# Binding an exposed strand surface on CheW

A surface made largely of β-strands poses an awkward chemical problem for a helical binder. Hydrophobic side chains sit next to charged ones and to accessible backbone groups, so the binder has to cover the greasy parts without leaving the polar ones short of partners. The target here is the chemotaxis protein CheW from a Deltaproteobacteria bacterium, and the binder is a 72-residue miniprotein. Every structure and every conclusion about binding below comes from computation rather than measurement.

Target sequence: MVEKKEKSKELKLACFSLAGQSYAIDITNIRQIIRPSKIRPLIQAPKFVEGVINLRGAVIPVIDLRKRFEISSNLDKEPRIIIVTVEKQVVGMVVDEVSEVITISQDQVQPPPRLRGIPTRFLYGACQWNNEILIILDLSELLTSEEKVSLSEIKKTIRKEQVNNDSSMS

Starting binder: GEEEARRIMEELVKLVRNGDKKYEKIIKKIGKEDLELLRVLKEVTREEFKKEPDEALVYILAFIEEELKKNQ

The two are predicted to dock like this:
């Protein structure tokens, strides 16, 4: 109905870290946040896929953002997997820590700084939060059209294998 | 207090997990009637999110933040 701040759009973000740097994504992309489960590597999978996890029967491919962004991983943290939807694809992203949910005004968003290892197309912007730079990712640009097709094929193949195994157990 | 806020947070989580949008109405009502309780609810929920991040808490925190801004 009536909007109090009609001039500026608000962004609702979930914040996470990769190697000590804070990142954020739009909460509308988040389906689930889980503790690490065993990622099943797939030798023949494309390089951008770390492997798959089984979440209540659903096969979900997992991308390691630290590897995609050429960032060193830190195994001393309690990592999480954020399950997101990216243009009709459900993928998991491994992150070092999930810490905050915040709301900022679009007016607070600045052009992202130039970041080594991270193509600018992955970046929606940046803002100041708690005296730190928060890097806002554009998940719609995270996967190429080719990668989206590959993810769909991987999920279809593994799901079919799983269904066949269940049927043969009677 | 914190005890009441924790009980409310647990109820909100159940509602979100069941897809019940009533959680939004509950938060709105608290913001209109007891803004201090809403602030305590925010802090209790933030502490829980830090301990055990969960998608239900994401939506709850986002809506609490929106209501705090509307009522300030």
């Amino acid at each position: 109905m009536v909007e109090k701040k009609e001039k500026s759009k608000e962004l609702k973000l979930a914040c996470f870290s990769l190697a000590g740097q804070s990142y954020a994504i739009d909460i509308t992309n988040i389906r689930q946040i889980i503790r690490p489960s065993k990622i099943r590597p797939l030798i023949q999978a494309p390089k951008f896929v770390e492997g798959v996890i089984n979440l209540r029967g659903a096969v979900i491919p997992v991308i390691d953002l630290r590897k995609r962004f050429e960032i060193s991983s830190n195994l001393d943290k309690e990592p999480r997997i954020i399950i997101v939807t990216v243009e009709k694809q459900v993928v998991g992203m491994v992150v070092d820590e999930v810490s905050e949910v915040i709301t900022i005004s679009q007016d607070q968003v600045q052009p992202p700084p130039r970041l080594r290892g991270i193509p600018t197309r992955f970046l929606y912007g940046a803002c100041q939060w708690n005296n730190e730079i928060l890097i806002i990712l554009d998940l719609s640009e995270l996967l190429t059209s080719e990668e989206k097709v590959s993810l769909s094929e991987i999920k279809k193949t593994i799901r079919k294998e799983q269904v066949n195994n269940d049927s043969s157990m009677s | 207090g914190e005890e009441e806020a924790r009980r409310i947070m647990e109820e909100l989580v159940k509602l979100v997990r069941n897809g019940d949008k009533k959680y939004e109405k509950i938060i709105k009502k608290i913001g209109k009637e007891d803004l201090e309780l809403l602030r305590v609810l925010k802090e209790v929920t933030r502490e829980e999110f830090k301990k055990e991040p969960d998608e239900a808490l994401v939506y709850i925190l986002a809506f609490i933040e929106e209501e705090l801004k509307k009522n300030q």

The starting binder meets CheW through helices 3 and 4 and the loop between them. Its Phe49, Pro53, Val58 and Leu61 lie against a patch formed by the target's Ile27, Ile33, Val98 and Val101, with salt bridges around the edge. Each variant is made from the parent sequence, meaning the best design so far, and is compared with it.

## Helix 3 and the central patch

In complex with the target, p.Lys42Tyr is predicted to be an affinity-enhancing mutation. Neither lysine nor tyrosine makes a lasting contact with CheW from this helix 3 position. The binder's Glu65 does gain a contact with target Thr103, so the effect may be indirect, but the contacts don't settle it. Tyr42 joins the parent sequence.

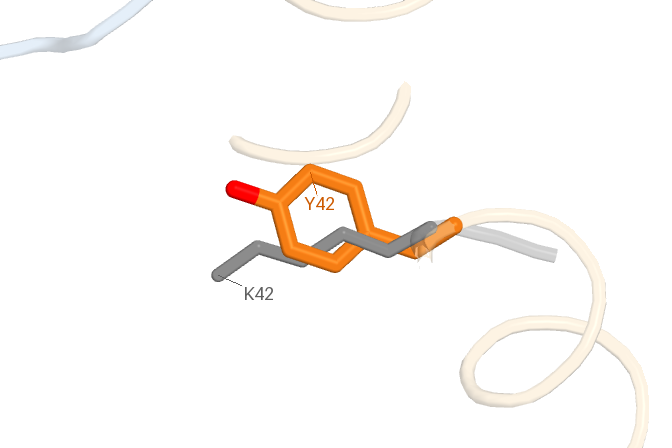
Close-up of p.Lys42Tyr, with no target residue near enough to draw; in the close-ups the old side chain is gray, the new one orange and target residues blue. Here and below, any dashes link polar atoms that lie close in one sampled model; the text counts only contacts that most of the models share.

The computation has p.Glu55Gly weakening binding greatly. In helix 4, Glu55 rests against target Arg31 and Gln32 and hydrogen-bonds to the backbone of Ile33, whereas glycine only grazes Gln32 and Ile33. A salt bridge between binder Lys50 and target Glu100 also goes. Removing the side chain probably costs an anchor, and glycine may loosen the helix too.

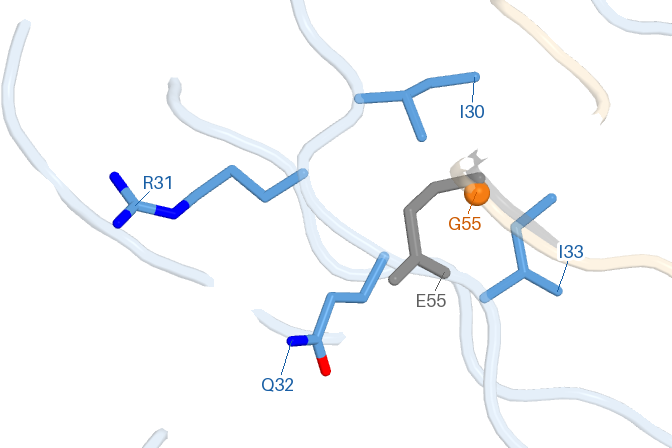
The p.Glu55Gly mutation beside target Ile30, Arg31, Gln32 and Ile33.

The p.Phe49Ile variant is expected to perform far worse than the parent sequence. From helix 3, Phe49 covers target Ile33 and the stretch from Val98 to Val101, and with isoleucine the binder cannot be placed reliably. Hydrophobicity alone seems insufficient: a shorter, branched side chain probably cannot cover the same area as a flat ring.

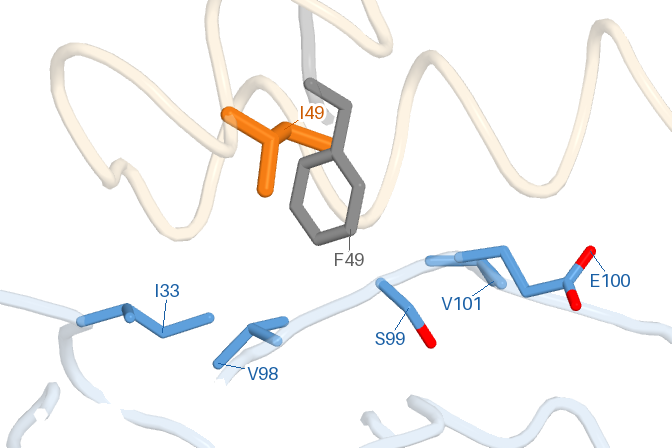
The p.Phe49Ile mutation with target Ile33 and Val98 through Val101.

Under p.Lys50Phe, the modelled interface becomes much weaker. Lys50, next along helix 3, pairs with target Glu100, and the phenylalanine variant has no dependable binding mode. An aromatic ring cannot balance a carboxylate, so this position plausibly needs its positive charge.

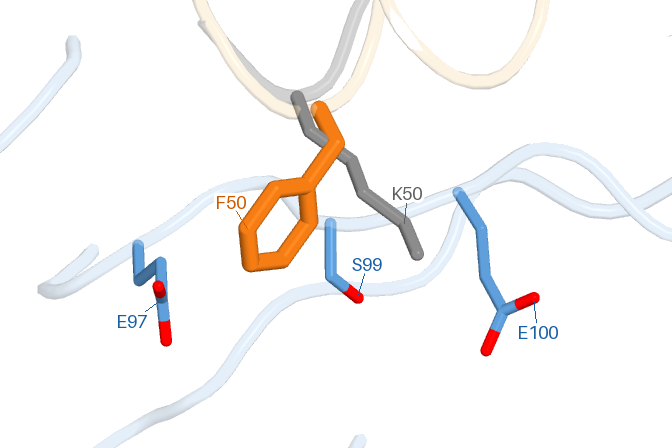
The p.Lys50Phe mutation near target Glu97, Ser99 and Glu100.

## Helix 4 and the polar rim

Per the model, p.Glu65Lys probably impairs recognition of the target severely. Glu65 lies against target Thr103 and hydrogen-bonds to both its side chain and its backbone, while lysine leaves the position of the binder uncertain. Lysine can only donate hydrogen bonds, and this spot appears to need an acceptor.

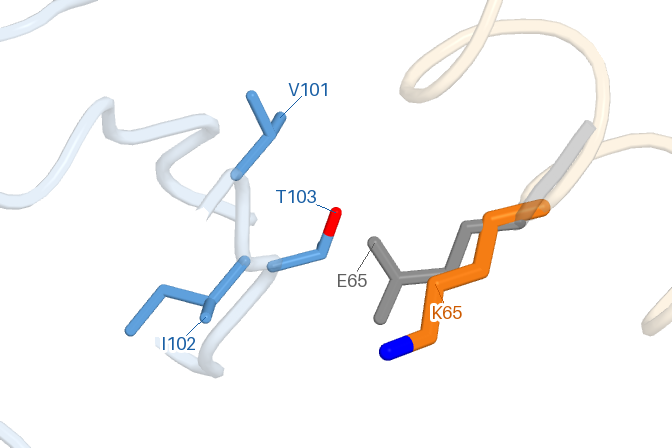
The p.Glu65Lys mutation opposite target Val101, Ile102 and Thr103.

Together, p.Phe49Ala, p.Pro53Thr, p.Glu55Lys and p.Lys69Phe are predicted to be strongly affinity-reducing, and no credible complex emerges. They remove the central ring, replace the loop proline that sits on target Ile33 and Val98, put a positive charge beside target Arg31 and take away the partner of target Glu10. Any of these could contribute. The parent sequence still differs from the start only by Tyr42.

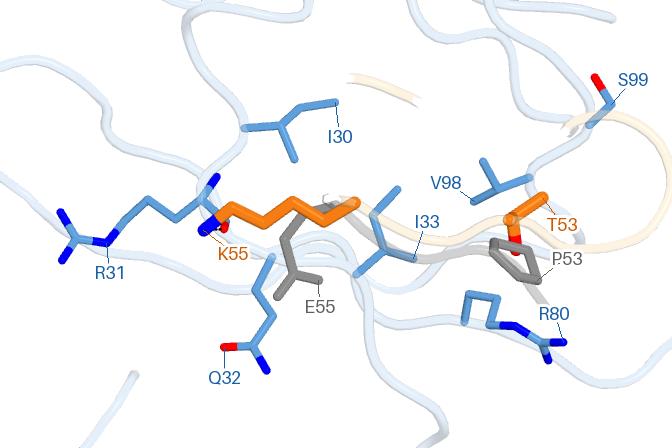
The p.Glu55Lys and p.Pro53Thr mutations among target residues including Arg31, Gln32, Ile33 and Val98.

The p.Glu66Ala mutation is predicted to weaken binding. Glu66 in helix 4 forms a salt bridge with target Lys12, whereas alanine merely brushes Thr103. Binder Tyr59 gains contact with target Ile27, and Glu65 with Ile102, but this apparently does not make up for the lost charge pair.

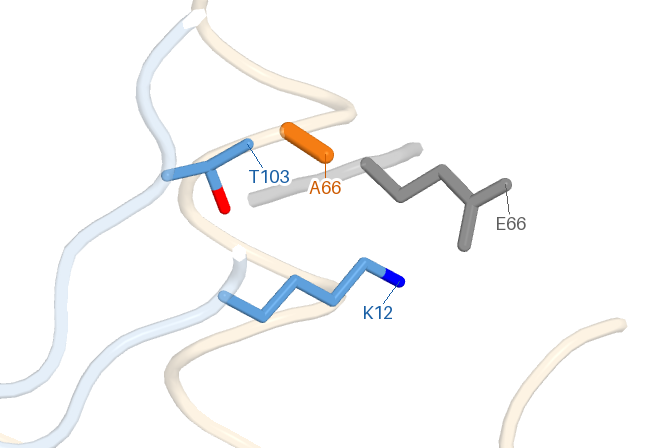
The p.Glu66Ala mutation with target Lys12 and Thr103.

## The loop between helices 3 and 4

A variant carrying p.Arg7Lys, p.Arg17Lys, p.Glu52Asp and p.Pro53Leu is computed to perform far worse than the parent sequence, with no trustworthy placement on CheW. The helix 1 arginines make no stable target contact, so suspicion falls on the loop. Aspartate shortens the reach toward target Arg35, and leucine gives up proline's backbone constraint over Ile33 and Val98. These effects cannot be separated here.

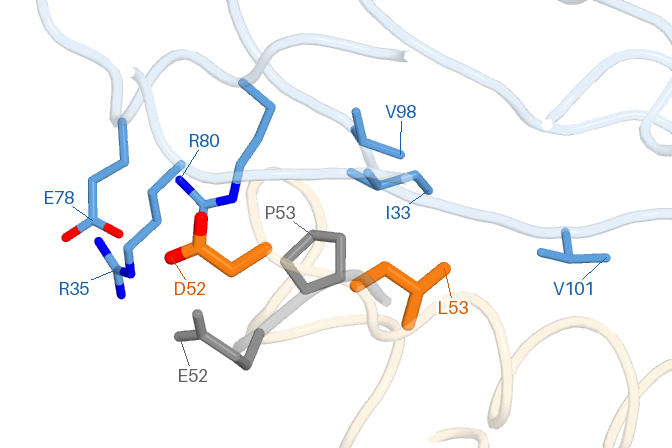
The p.Glu52Asp and p.Pro53Leu mutations, laid onto the parent's pose, near target Ile33, Arg35, Arg80 and Val98.

With p.Glu52Gln alone, the interface is expected to become weaker. The salt bridge to target Arg35 gives way to glancing contact with Arg35 and Arg80, and binder Lys50 loses its bridge to Glu100. Since glutamine is nearly the same size as glutamate, the negative charge is probably what counts beside these arginines.

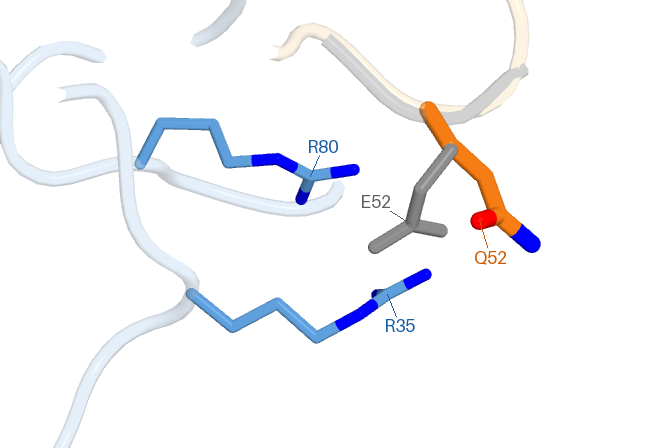
The p.Glu52Gln mutation facing target Arg35 and Arg80.

## Along the strand from Val98 to Thr103

In the model, p.Glu65Gln probably enhances recognition of the target. Glutamine keeps the hydrogen bonds to the side chain and backbone of target Thr103, adds one to the backbone of Val101 and settles against Ile102. An amide both accepts and donates, which likely suits this strand better than glutamate, an acceptor, or lysine, a donor. Gln65 is carried forward with Tyr42.

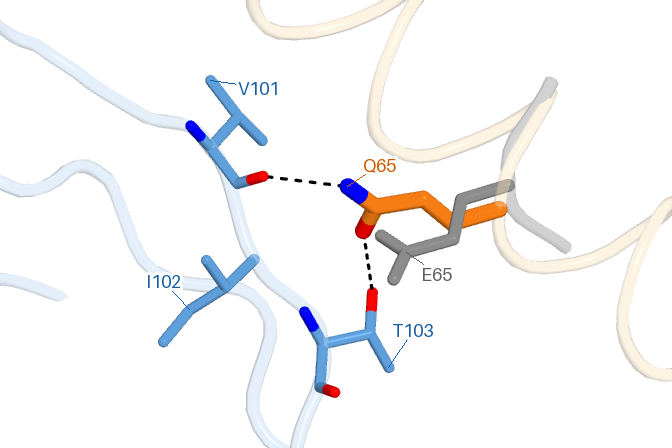
The p.Glu65Gln mutation alongside target Val101, Ile102 and Thr103.

The combination of p.Phe49Asn, p.Glu55Leu, p.Ala62Gln and p.Lys69Glu is predicted to reduce affinity sharply, leaving no convincing bound arrangement. The central ring becomes a small polar group, position 55 can no longer hydrogen-bond through its side chain, and an acid now stands where lysine paired with target Glu10. Glutamine may also crowd the space where Ala62 just reaches target Lys12, Ile27 and Val101. No single mutation can be blamed.

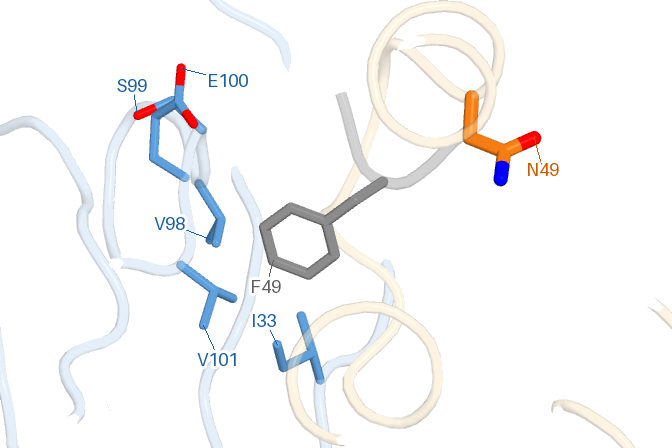
The p.Phe49Asn mutation, laid onto the parent's pose, with target Ile33 and Val98 through Val101.

Taken together, p.Lys50Arg, p.Glu52Asn, p.Asp54Asn and p.Lys69Phe are computed to weaken binding. Arg50 keeps the bridge to target Glu100, position 54 still only skims Ile33, and binder Pro53 gains contact with Arg80. However, Asn52 offers a hydrogen bond to Arg35 where glutamate bridged Arg35 and Arg80, and Phe69 hardly reaches Glu10. The lost charge pairs are the likeliest cause.

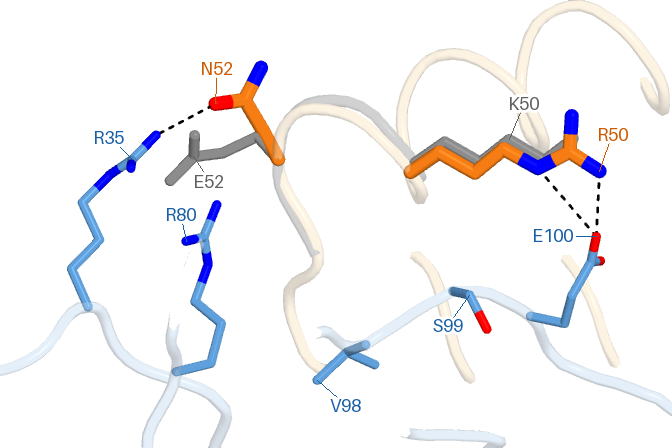
The p.Lys50Arg and p.Glu52Asn mutations with target Arg35, Arg80, Ser99 and Glu100.

Against the target, p.Phe49Arg is predicted to perform far worse than the parent sequence. The ring's contacts with target Ile33 and Val98 through Val101 are replaced by no well-defined complex. Arginine has the length, and Glu100 is nearby, but a flexible, charged side chain is presumably a poor cover for this largely hydrophobic patch.

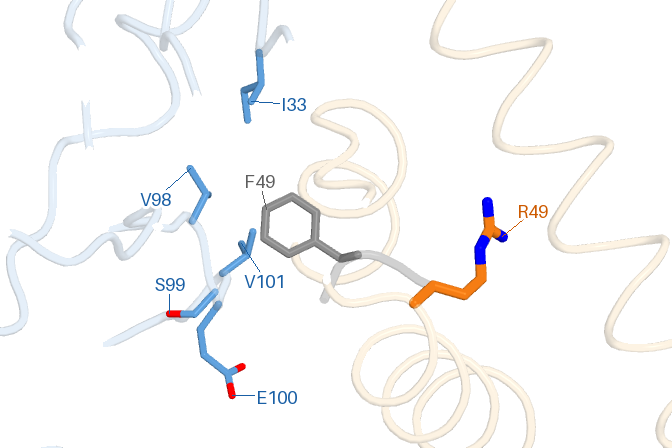
The p.Phe49Arg mutation, laid onto the parent's pose, over target Ile33 and Val98 through Val101.

## The Ile27 side and its neighbors

Under p.Asp34Asn, p.Val40Thr, p.Lys50Arg and p.Tyr59Phe, the modelled interface becomes stronger. Binder positions 34, in a loop, and 40, in helix 3, have no persistent target contact before or after. Arg50 preserves the bridge to target Glu100, and Phe59 in helix 4 stays on Ile27 while losing tyrosine's hydrogen bond to the Ile30 backbone. The contacts don't explain the gain, and no mutation can take the credit alone. All four enter the parent sequence.

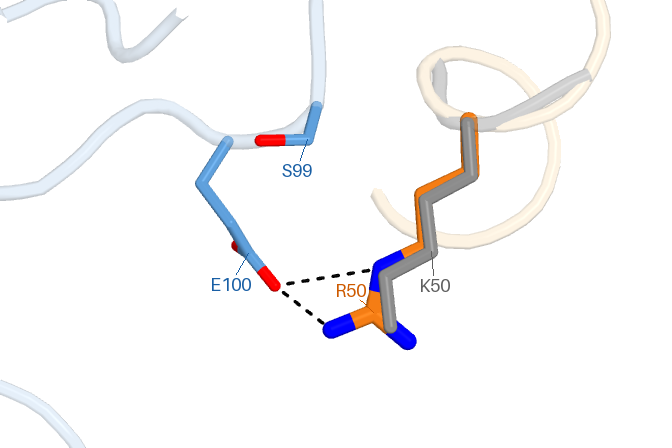
The p.Lys50Arg mutation beside target Ser99 and Glu100.

According to the model, p.Arg46Met, p.Glu52Phe, p.Phe59Trp and p.Leu61Pro together probably impair recognition badly, and no reliable pose is found. The bridges from Arg46 to target Glu100 and from Glu52 to target Arg35 lose their charged partners, and a bulkier ring must fit at Ile27. Proline replaces the leucine that rests on target Val101 and may also disrupt helix 4. Their separate shares are unknown.

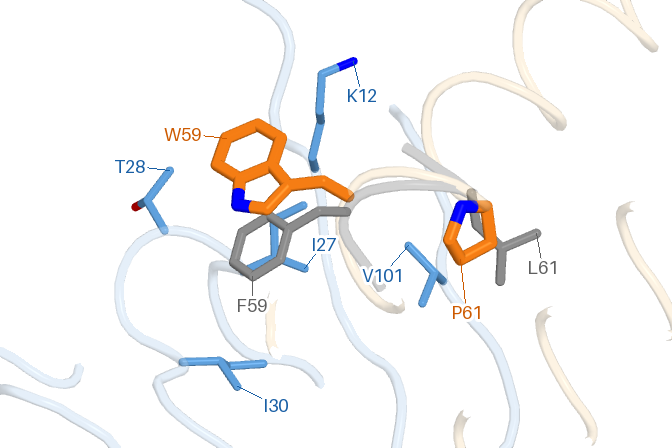
The p.Phe59Trp and p.Leu61Pro mutations near target Lys12, Ile27, Ile30 and Val101.

The set p.Glu52Trp, p.Pro53Met, p.Val58Met and p.Gln65Ile is predicted to be heavily affinity-reducing, with the binder's placement left unresolved. It trades the bridge to target Arg35 and the hydrogen bonds to Val101 and Thr103 for hydrophobic groups. It also puts flexible methionines where proline met Ile33 and Val98 and valine met Ile27 and Val101. Added grease apparently cannot replace these specific contacts, though the causes are entangled.

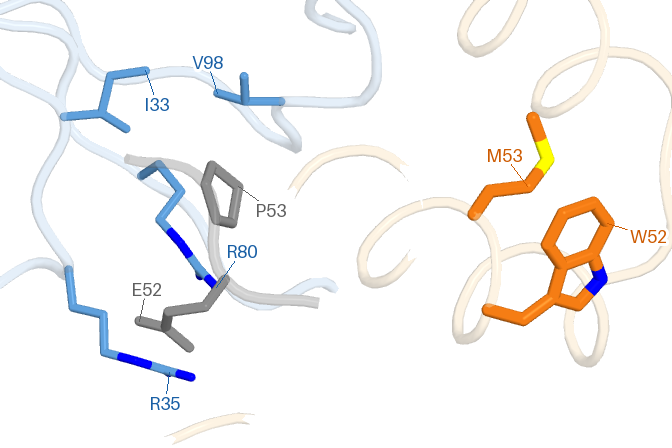
The p.Glu52Trp and p.Pro53Met mutations, laid onto the parent's pose, with target Ile33, Arg35, Arg80 and Val98.

The p.Phe59Met mutation is predicted to leave binding about unchanged. Phe59 leans on target Ile27, while methionine keeps no consistent target contact, which suggests that this ring contributes little. The parent sequence retains phenylalanine.

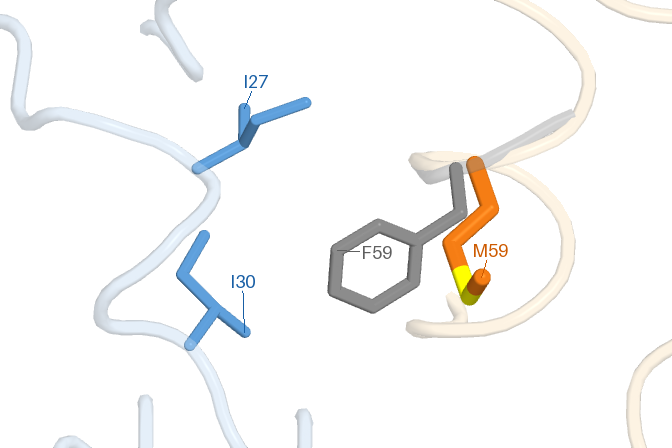
The p.Phe59Met mutation next to target Ile27 and Ile30.

## What CheW asks of a binder

The best design carries p.Asp34Asn, p.Val40Thr, p.Lys42Tyr, p.Lys50Arg, p.Tyr59Phe and p.Glu65Gln. It is predicted to bind far better than the starting design, through a confidently modelled interface.

Final binder: GEEEARRIMEELVKLVRNGDKKYEKIIKKIGKENLELLRTLYEVTREEFRKEPDEALVFILAFIQEELKKNQ

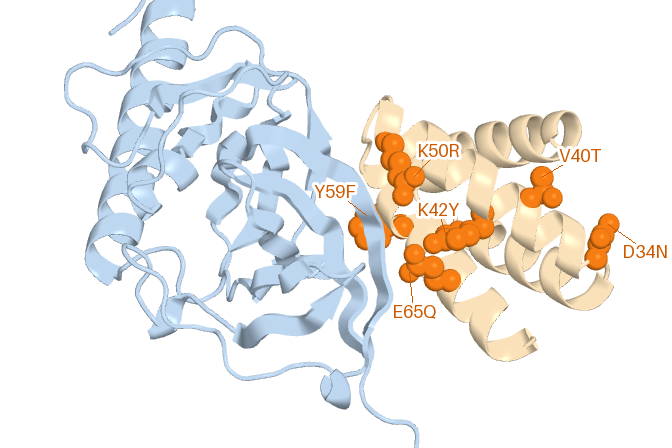
The whole final complex, with the target pale blue, the binder pale orange and side chains that differ from the start as orange spheres.

The predictions favor phenylalanine at binder position 49, spread over target Ile33 and Val98 through Val101. Pro53, Val58 and Leu61 complete the hydrophobic center, although none was mutated alone. On either side, they favor hydrogen bonds to the target's backbone, from Glu55 to Ile33 and from Gln65 to Val101 and Thr103. Position 59 looks more tolerant.

Around the rim, they favor complementary charges: binder Arg46 and a basic residue at 50 for target Glu100, Glu52 for target Arg35, Glu66 for target Lys12 and Lys69 for target Glu10. The evidence is direct for positions 50, 52 and 66, while 46 and 69 changed only in combinations. The predictions argue against swapping the ring at 49 for a branched or charged side chain, stripping position 55 to glycine, placing lysine at 65, or exchanging the rim's charges for neutral or hydrophobic groups.